# Mutating a helical minibinder against a Planctomycetia tail protein

Target, a tail protein from a Planctomycetia bacterium: MILTDNVNTFTDTHADERADPIWNSNIQVTIGGVVKQQADSQRLRITYKGRLTQAQLKSLSDILANFSQTLYYTPGRALYDRTTAAQMRVTAEAPQIEQRAYNGGIVFYVTIVFEEVIG

Starting minibinder, 82 residues: MSSKELREMKEKKREEVNEVYNEIQEGLTDLSFIIDELIEEVEESEDADKEEIKEYEKILKLIEKNKKAANKIYVLLMKLLA

Backbone model:
């Protein structure tokens, strides 16, 4: 995957990436109290999982420091109905980080949920 | 089967294929993380065996090849199910 804010770039070629559709549901209550639900469009929710060094985590964290900004995500594989690895606009949720110690140092298991921005 | 029924069945199959594909990719990535940990432990051992590390690196390359092959299979299936 490649993540950029157009100033800094983070790349992870050994990550897991999965996509799930997000369905926009429109719930309407009529005067008679009948509930109607309609799914109108899909966008992607992407779950990234990486195994990072401290230097990689810092690089990623510097991009995510402005979490309200729109970011640009390029998948490393086909995701759901996106059969080409085309760049997409996303927002990021706060990362989940698990630090693990091993005999020679420390690694970070990082999970980030990205949400596609349409429009 | 009508054209509408076939389209609806293919849409359902796309969801099933996506889930299986996600599981395959996740499993191969999990395996690569296990091998990364093995390499790091061997590198830090008293008798670091460079030939063992070289074999682990060969397996990582095979895992990457399998992830790329799975992606090609998925792309072809999704085009047929479109």

The site spanned several target strands and neighboring loops. At one end, both binder helices met the target loop carrying Arg77 and Tyr80. Helix 1 ran past the target strand from Asp16 to Pro21, then on to target Arg51, Tyr102 and Tyr109.

All structures and effects on binding described here were computed, not measured. Each trial mutated the template, meaning the best binder so far, and was compared with it.

Trial 1. When we introduced leucine in place of Asn18, histidine in place of Asn22 and leucine in place of Gln25, predicted binding was far looser. Both helix 1 asparagines had hydrogen-bonded to the backbone of target Ala19, while binder Asn22 and Gln25 contacted target Arg77. Losing those bonds may have mattered, but the variant could not be placed reliably on the target.

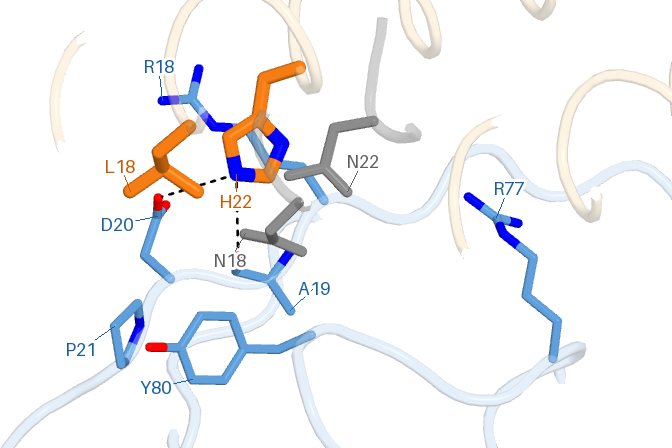
Histidine in place of Asn22 and leucine in place of Asn18 near target Ala19, Arg77 and Tyr80, with old side chains gray, new ones orange and target residues blue. Here and below, any dashes link polar atoms that lie close in one sampled model; only those that persist from model to model count as bonds in the text.

Trial 2. For lysine in place of Arg14, predicted binding was higher. This helix 1 arginine had no consistent target contact, and lysine only grazed target Tyr80. Distant binder Glu41 gained packing against target Asn103, but the contacts did not clearly explain the improvement. The variant became the template.

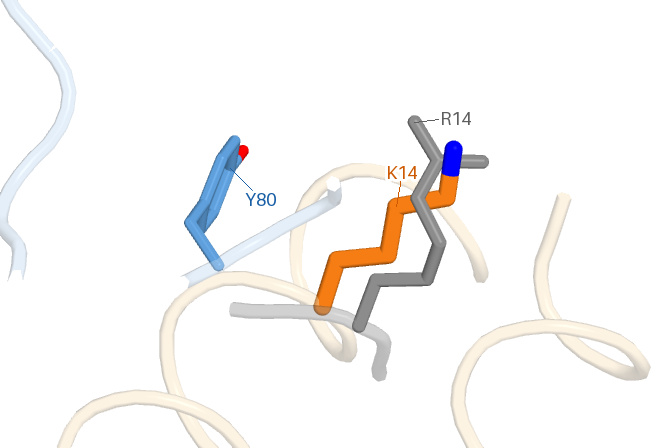
Lysine in place of Arg14, with target Tyr80.

Trial 3. With aspartate in place of Asn71, modelled affinity was essentially preserved. Both similarly sized side chains reached from helix 2 to rest against target Arg77, and the hydrogen bond to the backbone of target Ala78 persisted. The template kept asparagine.

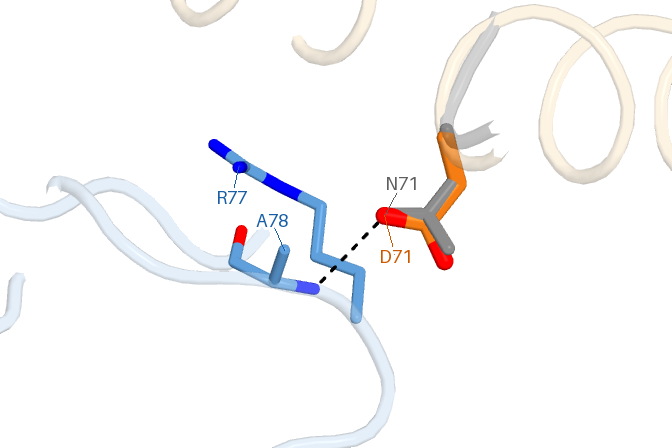
Aspartate in place of Asn71, with target Arg77 and Ala78.

Trial 4. Between the template and a variant with aspartate in place of Glu19, phenylalanine in place of Glu23 and aspartate in place of Glu40, the better predicted binder was by far the template. Binder Asp19 lost the salt bridge to target Arg18 yet stayed near target Asp20, possibly leaving repulsion uncompensated. Binder Asp40 still paired with target Arg51, and binder Phe23 found no steady partner.

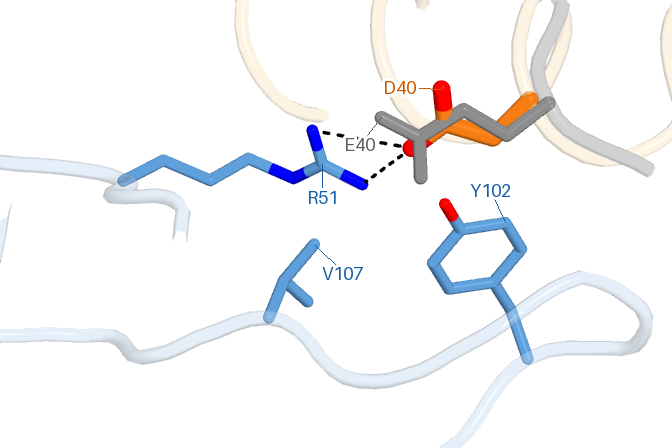
Aspartate in place of Glu40, with target Arg51 and Tyr102.

Trial 5. Glutamine in place of Glu19, tyrosine in place of Phe33 and glutamate in place of Asp36 were evaluated together, and the prediction was strongly unfavorable. Binder Tyr33 bonded to the backbone of target Lys49, and binder Glu36 formed a salt bridge with target Arg51. However, the bridge to target Arg18 and the packing against target Gly50 disappeared, and such losses may have outweighed the gains.

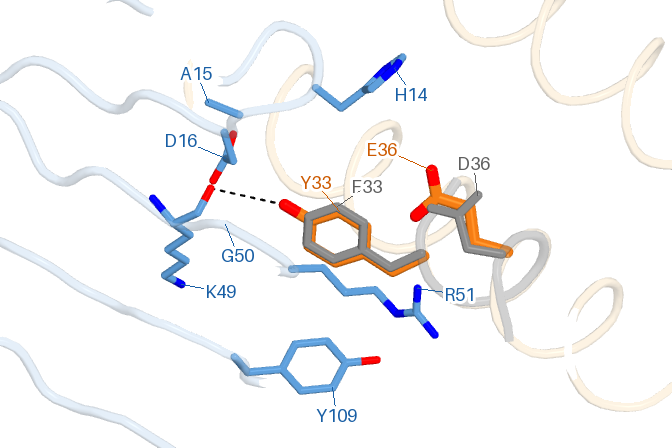
Tyrosine in place of Phe33 and glutamate in place of Asp36, with target Lys49, Gly50, Arg51 and Tyr109.

Trial 6. When we introduced glutamine in place of Glu44, predicted binding held about steady. Its contact shifted from target Asn103 to Gly104, and binder Glu41 also let go of target Asn103, suggesting that these loop contacts contributed little. The template stayed unchanged.

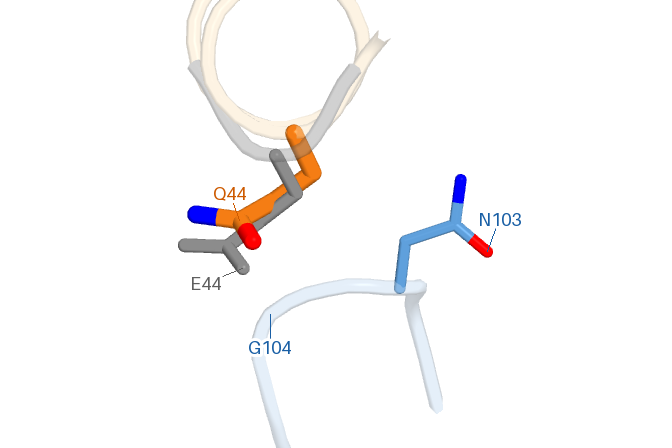
Glutamine in place of Glu44, with target Asn103 and Gly104.

Trial 7. For serine in place of Asp30, aspartate in place of Glu40 and histidine in place of Met78, predicted binding was much lower. Serine made no lasting contact, aspartate kept the bridge to target Arg51, and histidine settled against target Asp81 and Thr83. Elsewhere, hydrogen bonds to target Ala19 and Asp16 vanished, a possible cause that could not be traced to one mutation.

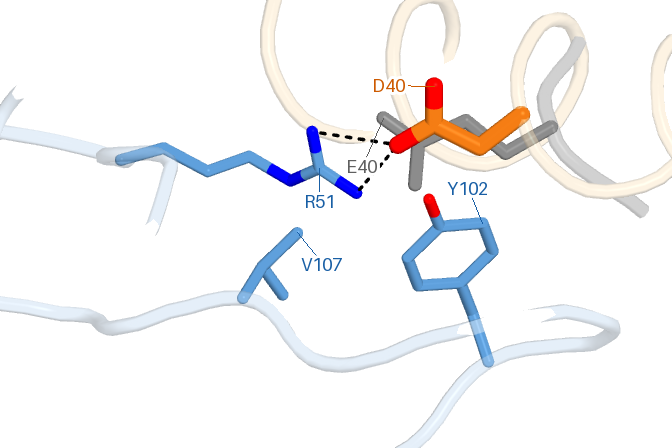
Aspartate in place of Glu40, with target Arg51, Tyr102 and Val107.

Trial 8. With isoleucine in place of Glu40, modelled affinity fell sharply. Isoleucine still lay against target Tyr102 but could not form a salt bridge with target Arg51. This single mutation suggested that the charge pair mattered and that nonpolar packing could not replace it.

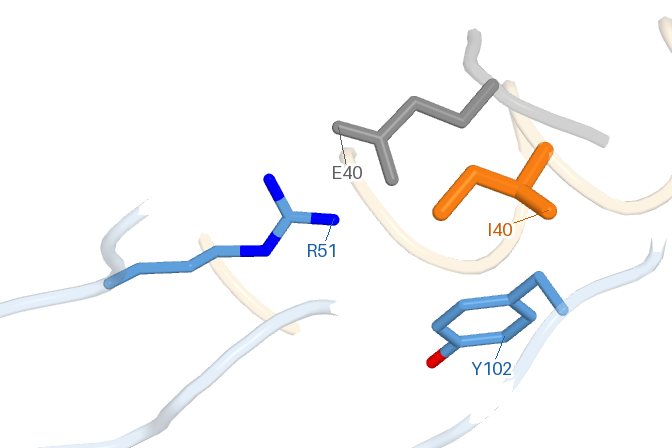
Isoleucine in place of Glu40, with target Arg51 and Tyr102.

Trial 9. Between the template and a variant with leucine in place of Glu15, glutamate in place of Tyr21 and histidine in place of Tyr74, the better predicted binder was by far the variant. Binder Glu15 had only brushed target Trp23 and Tyr80, whereas leucine nestled against both and target Pro21, a patch suited to a nonpolar side chain. Binder Glu21 turned packing against target Arg77 into a salt bridge, and binder His74 kept the bond to the backbone of target Tyr80. Their separate contributions were unresolved, and all three entered the template.

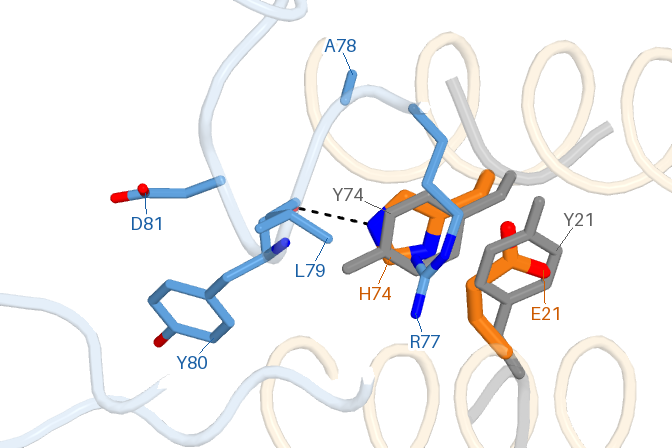
Histidine in place of Tyr74 and glutamate in place of Tyr21, with target Arg77, Ala78 and Tyr80.

Trial 10. Glutamate in place of Gln25, tryptophan in place of Thr29 and glutamate in place of Asn71 were evaluated, and the computed verdict was strongly unfavorable. Both glutamates retained the earlier contacts. Threonine had touched target Asp16, while tryptophan also reached target His14, Lys49 and Gly50. Binder Phe33 lost contact with that glycine, so crowding may have contributed.

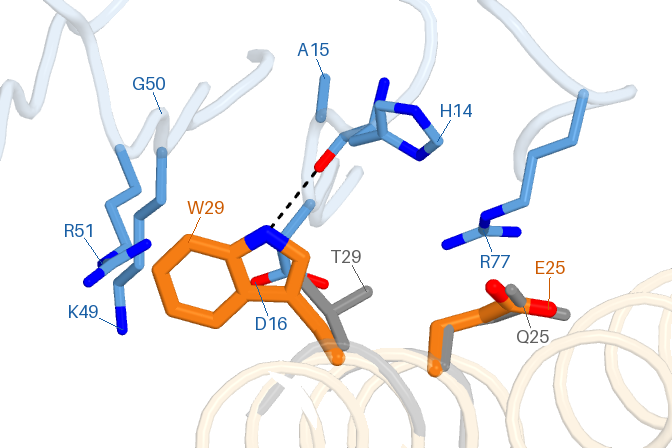
Tryptophan in place of Thr29 and glutamate in place of Gln25, with target His14, Asp16, Lys49, Gly50 and Arg77.

Trial 11. When we introduced tryptophan in place of Gln25, leucine in place of Phe33 and valine in place of Glu40, predicted binding loosened greatly. Leucine held on to target Arg51 and Tyr109 but missed target Lys49 and Gly50, and valine gave up the bridge to target Arg51. Tryptophan lay against target Arg77, which lost its bridge to binder Glu21. Any of these losses could have contributed.

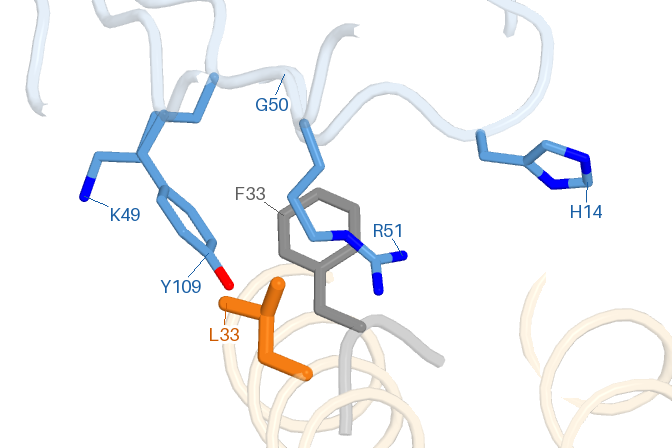
Leucine in place of Phe33, with target Lys49, Gly50, Arg51 and Tyr109.

Trial 12. For aspartate in place of Thr29 and valines in place of Phe33 and Glu37, predicted binding was much lower. Aspartate put a negative charge beside target Asp16, probably a repulsive pairing. Binder Val33 kept only target Arg51 among the ring's partners, and binder Val37 lost the hydrogen bond to target Tyr109.

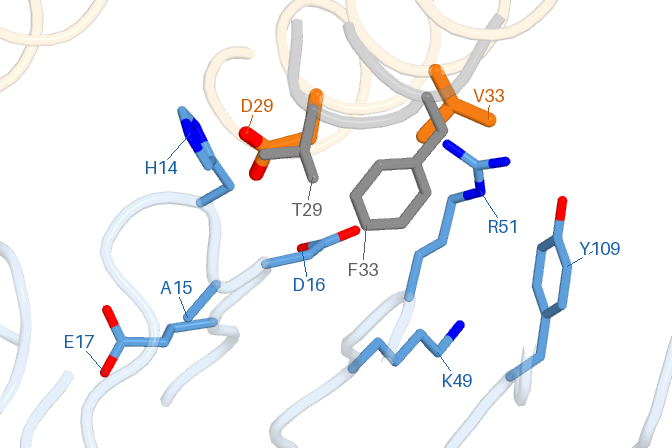
Valine in place of Phe33 and aspartate in place of Thr29, with target Asp16, Arg51 and Tyr109.

Trial 13. With valine in place of Glu37 alone, modelled affinity was roughly preserved. The bond to target Tyr109 again disappeared, so it seemed dispensable, pointing to the other two mutations for the loss in trial 12. The template kept glutamate.

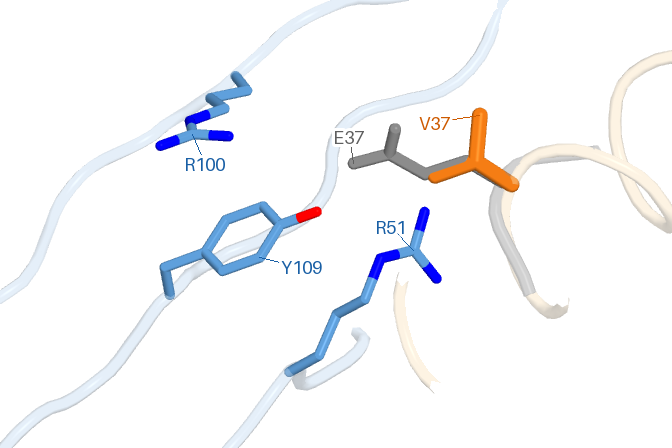
Valine in place of Glu37, with target Arg51, Arg100 and Tyr109.

Trial 14. Between the template and a variant with lysine in place of Phe33, histidine in place of Glu40 and phenylalanine in place of Val75, the template was predicted to bind far better. Lysine contacted only target Tyr109, and histidine lacked the bridge to target Arg51. Closer packing of binder Phe75 against target Thr83 apparently could not compensate.

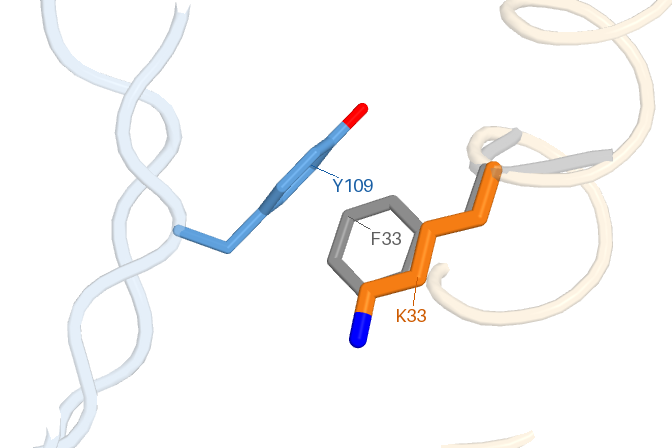
Lysine in place of Phe33, with target Tyr109 and the old binder overlaid on the new pose.

Trial 15. Glutamate in place of Phe33, glutamine in place of Glu44 and isoleucine in place of Lys67 were evaluated, and the prediction was strongly unfavorable. Glutamate merely skimmed target Tyr109 where the ring had packed broadly, and isoleucine lost helix 2's bond to the backbone of target Ala15. These were the likelier causes, since the glutamine had been neutral on an earlier template.

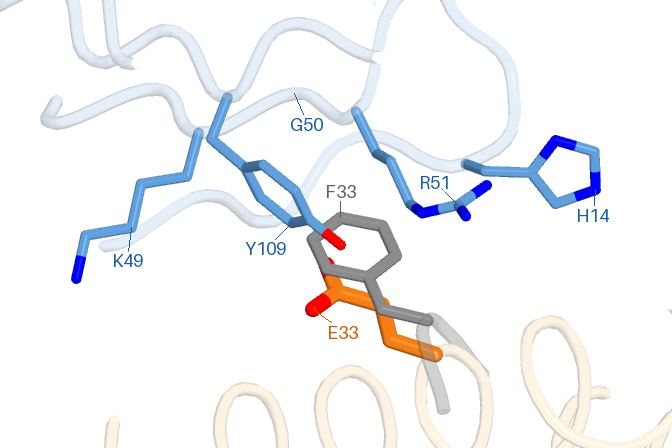
Glutamate in place of Phe33, with target Lys49, Gly50, Arg51 and Tyr109.

Trial 16. When we introduced aspartate in place of Glu64, predicted binding stayed about level. This helix 2 glutamate had only grazed target Thr13 and His14, so the shorter acid probably lost little by falling out of reach. The template stayed unchanged.

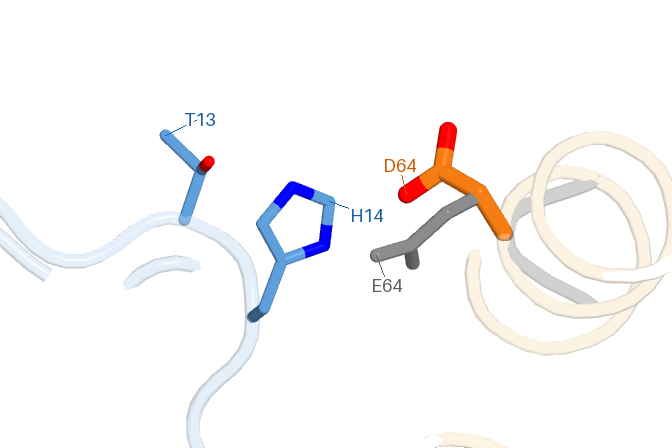
Aspartate in place of Glu64, with target Thr13 and His14.

Trial 17. For lysine in place of Glu21, predicted binding was lower. Although lysine bonded to the backbone of target Ala78, the salt bridge with target Arg77 gave way to neighboring positive charges, and binder Asn22 lost its bond to that arginine. The charge reversal plausibly explained the decline.

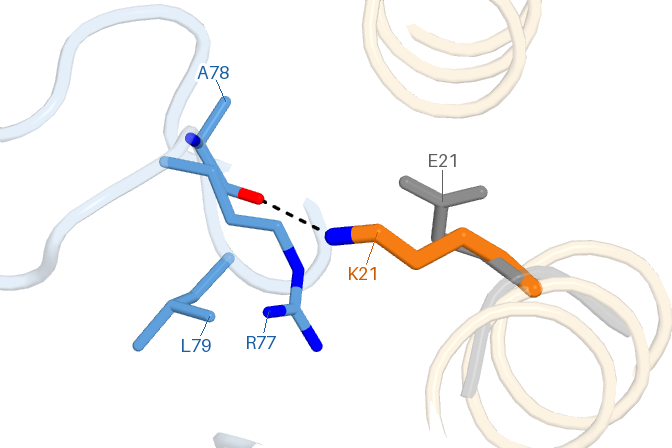
Lysine in place of Glu21, with target Arg77, Ala78 and Leu79.

The best design came from trial 9 and carried lysine in place of Arg14, leucine in place of Glu15, glutamate in place of Tyr21 and histidine in place of Tyr74. Its interface was modelled confidently, and it was predicted to bind far better than the start.

Final sequence: MSSKELREMKEKKKLEVNEVENEIQEGLTDLSFIIDELIEEVEESEDADKEEIKEYEKILKLIEKNKKAANKIHVLLMKLLA

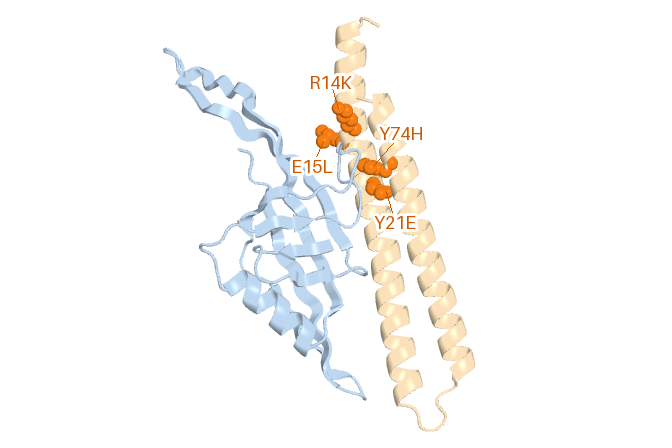
The final complex, with the target pale blue, the binder pale orange and the mutated side chains as orange spheres.

Near target Arg77 and Tyr80, the predictions favored a combination on the binder: nonpolar Leu15 against the Pro21, Trp23 and Tyr80 patch of the target, acidic Glu21 facing the arginine, and His74 bonding to the loop backbone. They also preferred lysine to arginine at binder position 14. At the other end, they favored acidic binder Glu40 paired with target Arg51.

On the weaker evidence of combined mutations, they favored keeping the binder's broadly packed Phe33 ring, its hydrogen-bonding Asn18 and Asn22, and its Glu19 within reach of target Arg18. Binder positions 37, 44, 64 and 71 each tolerated a substitution. The predictions argued against a positive charge at binder position 21, an uncharged residue at 40 and, more tentatively, a bulky or acidic residue at 29.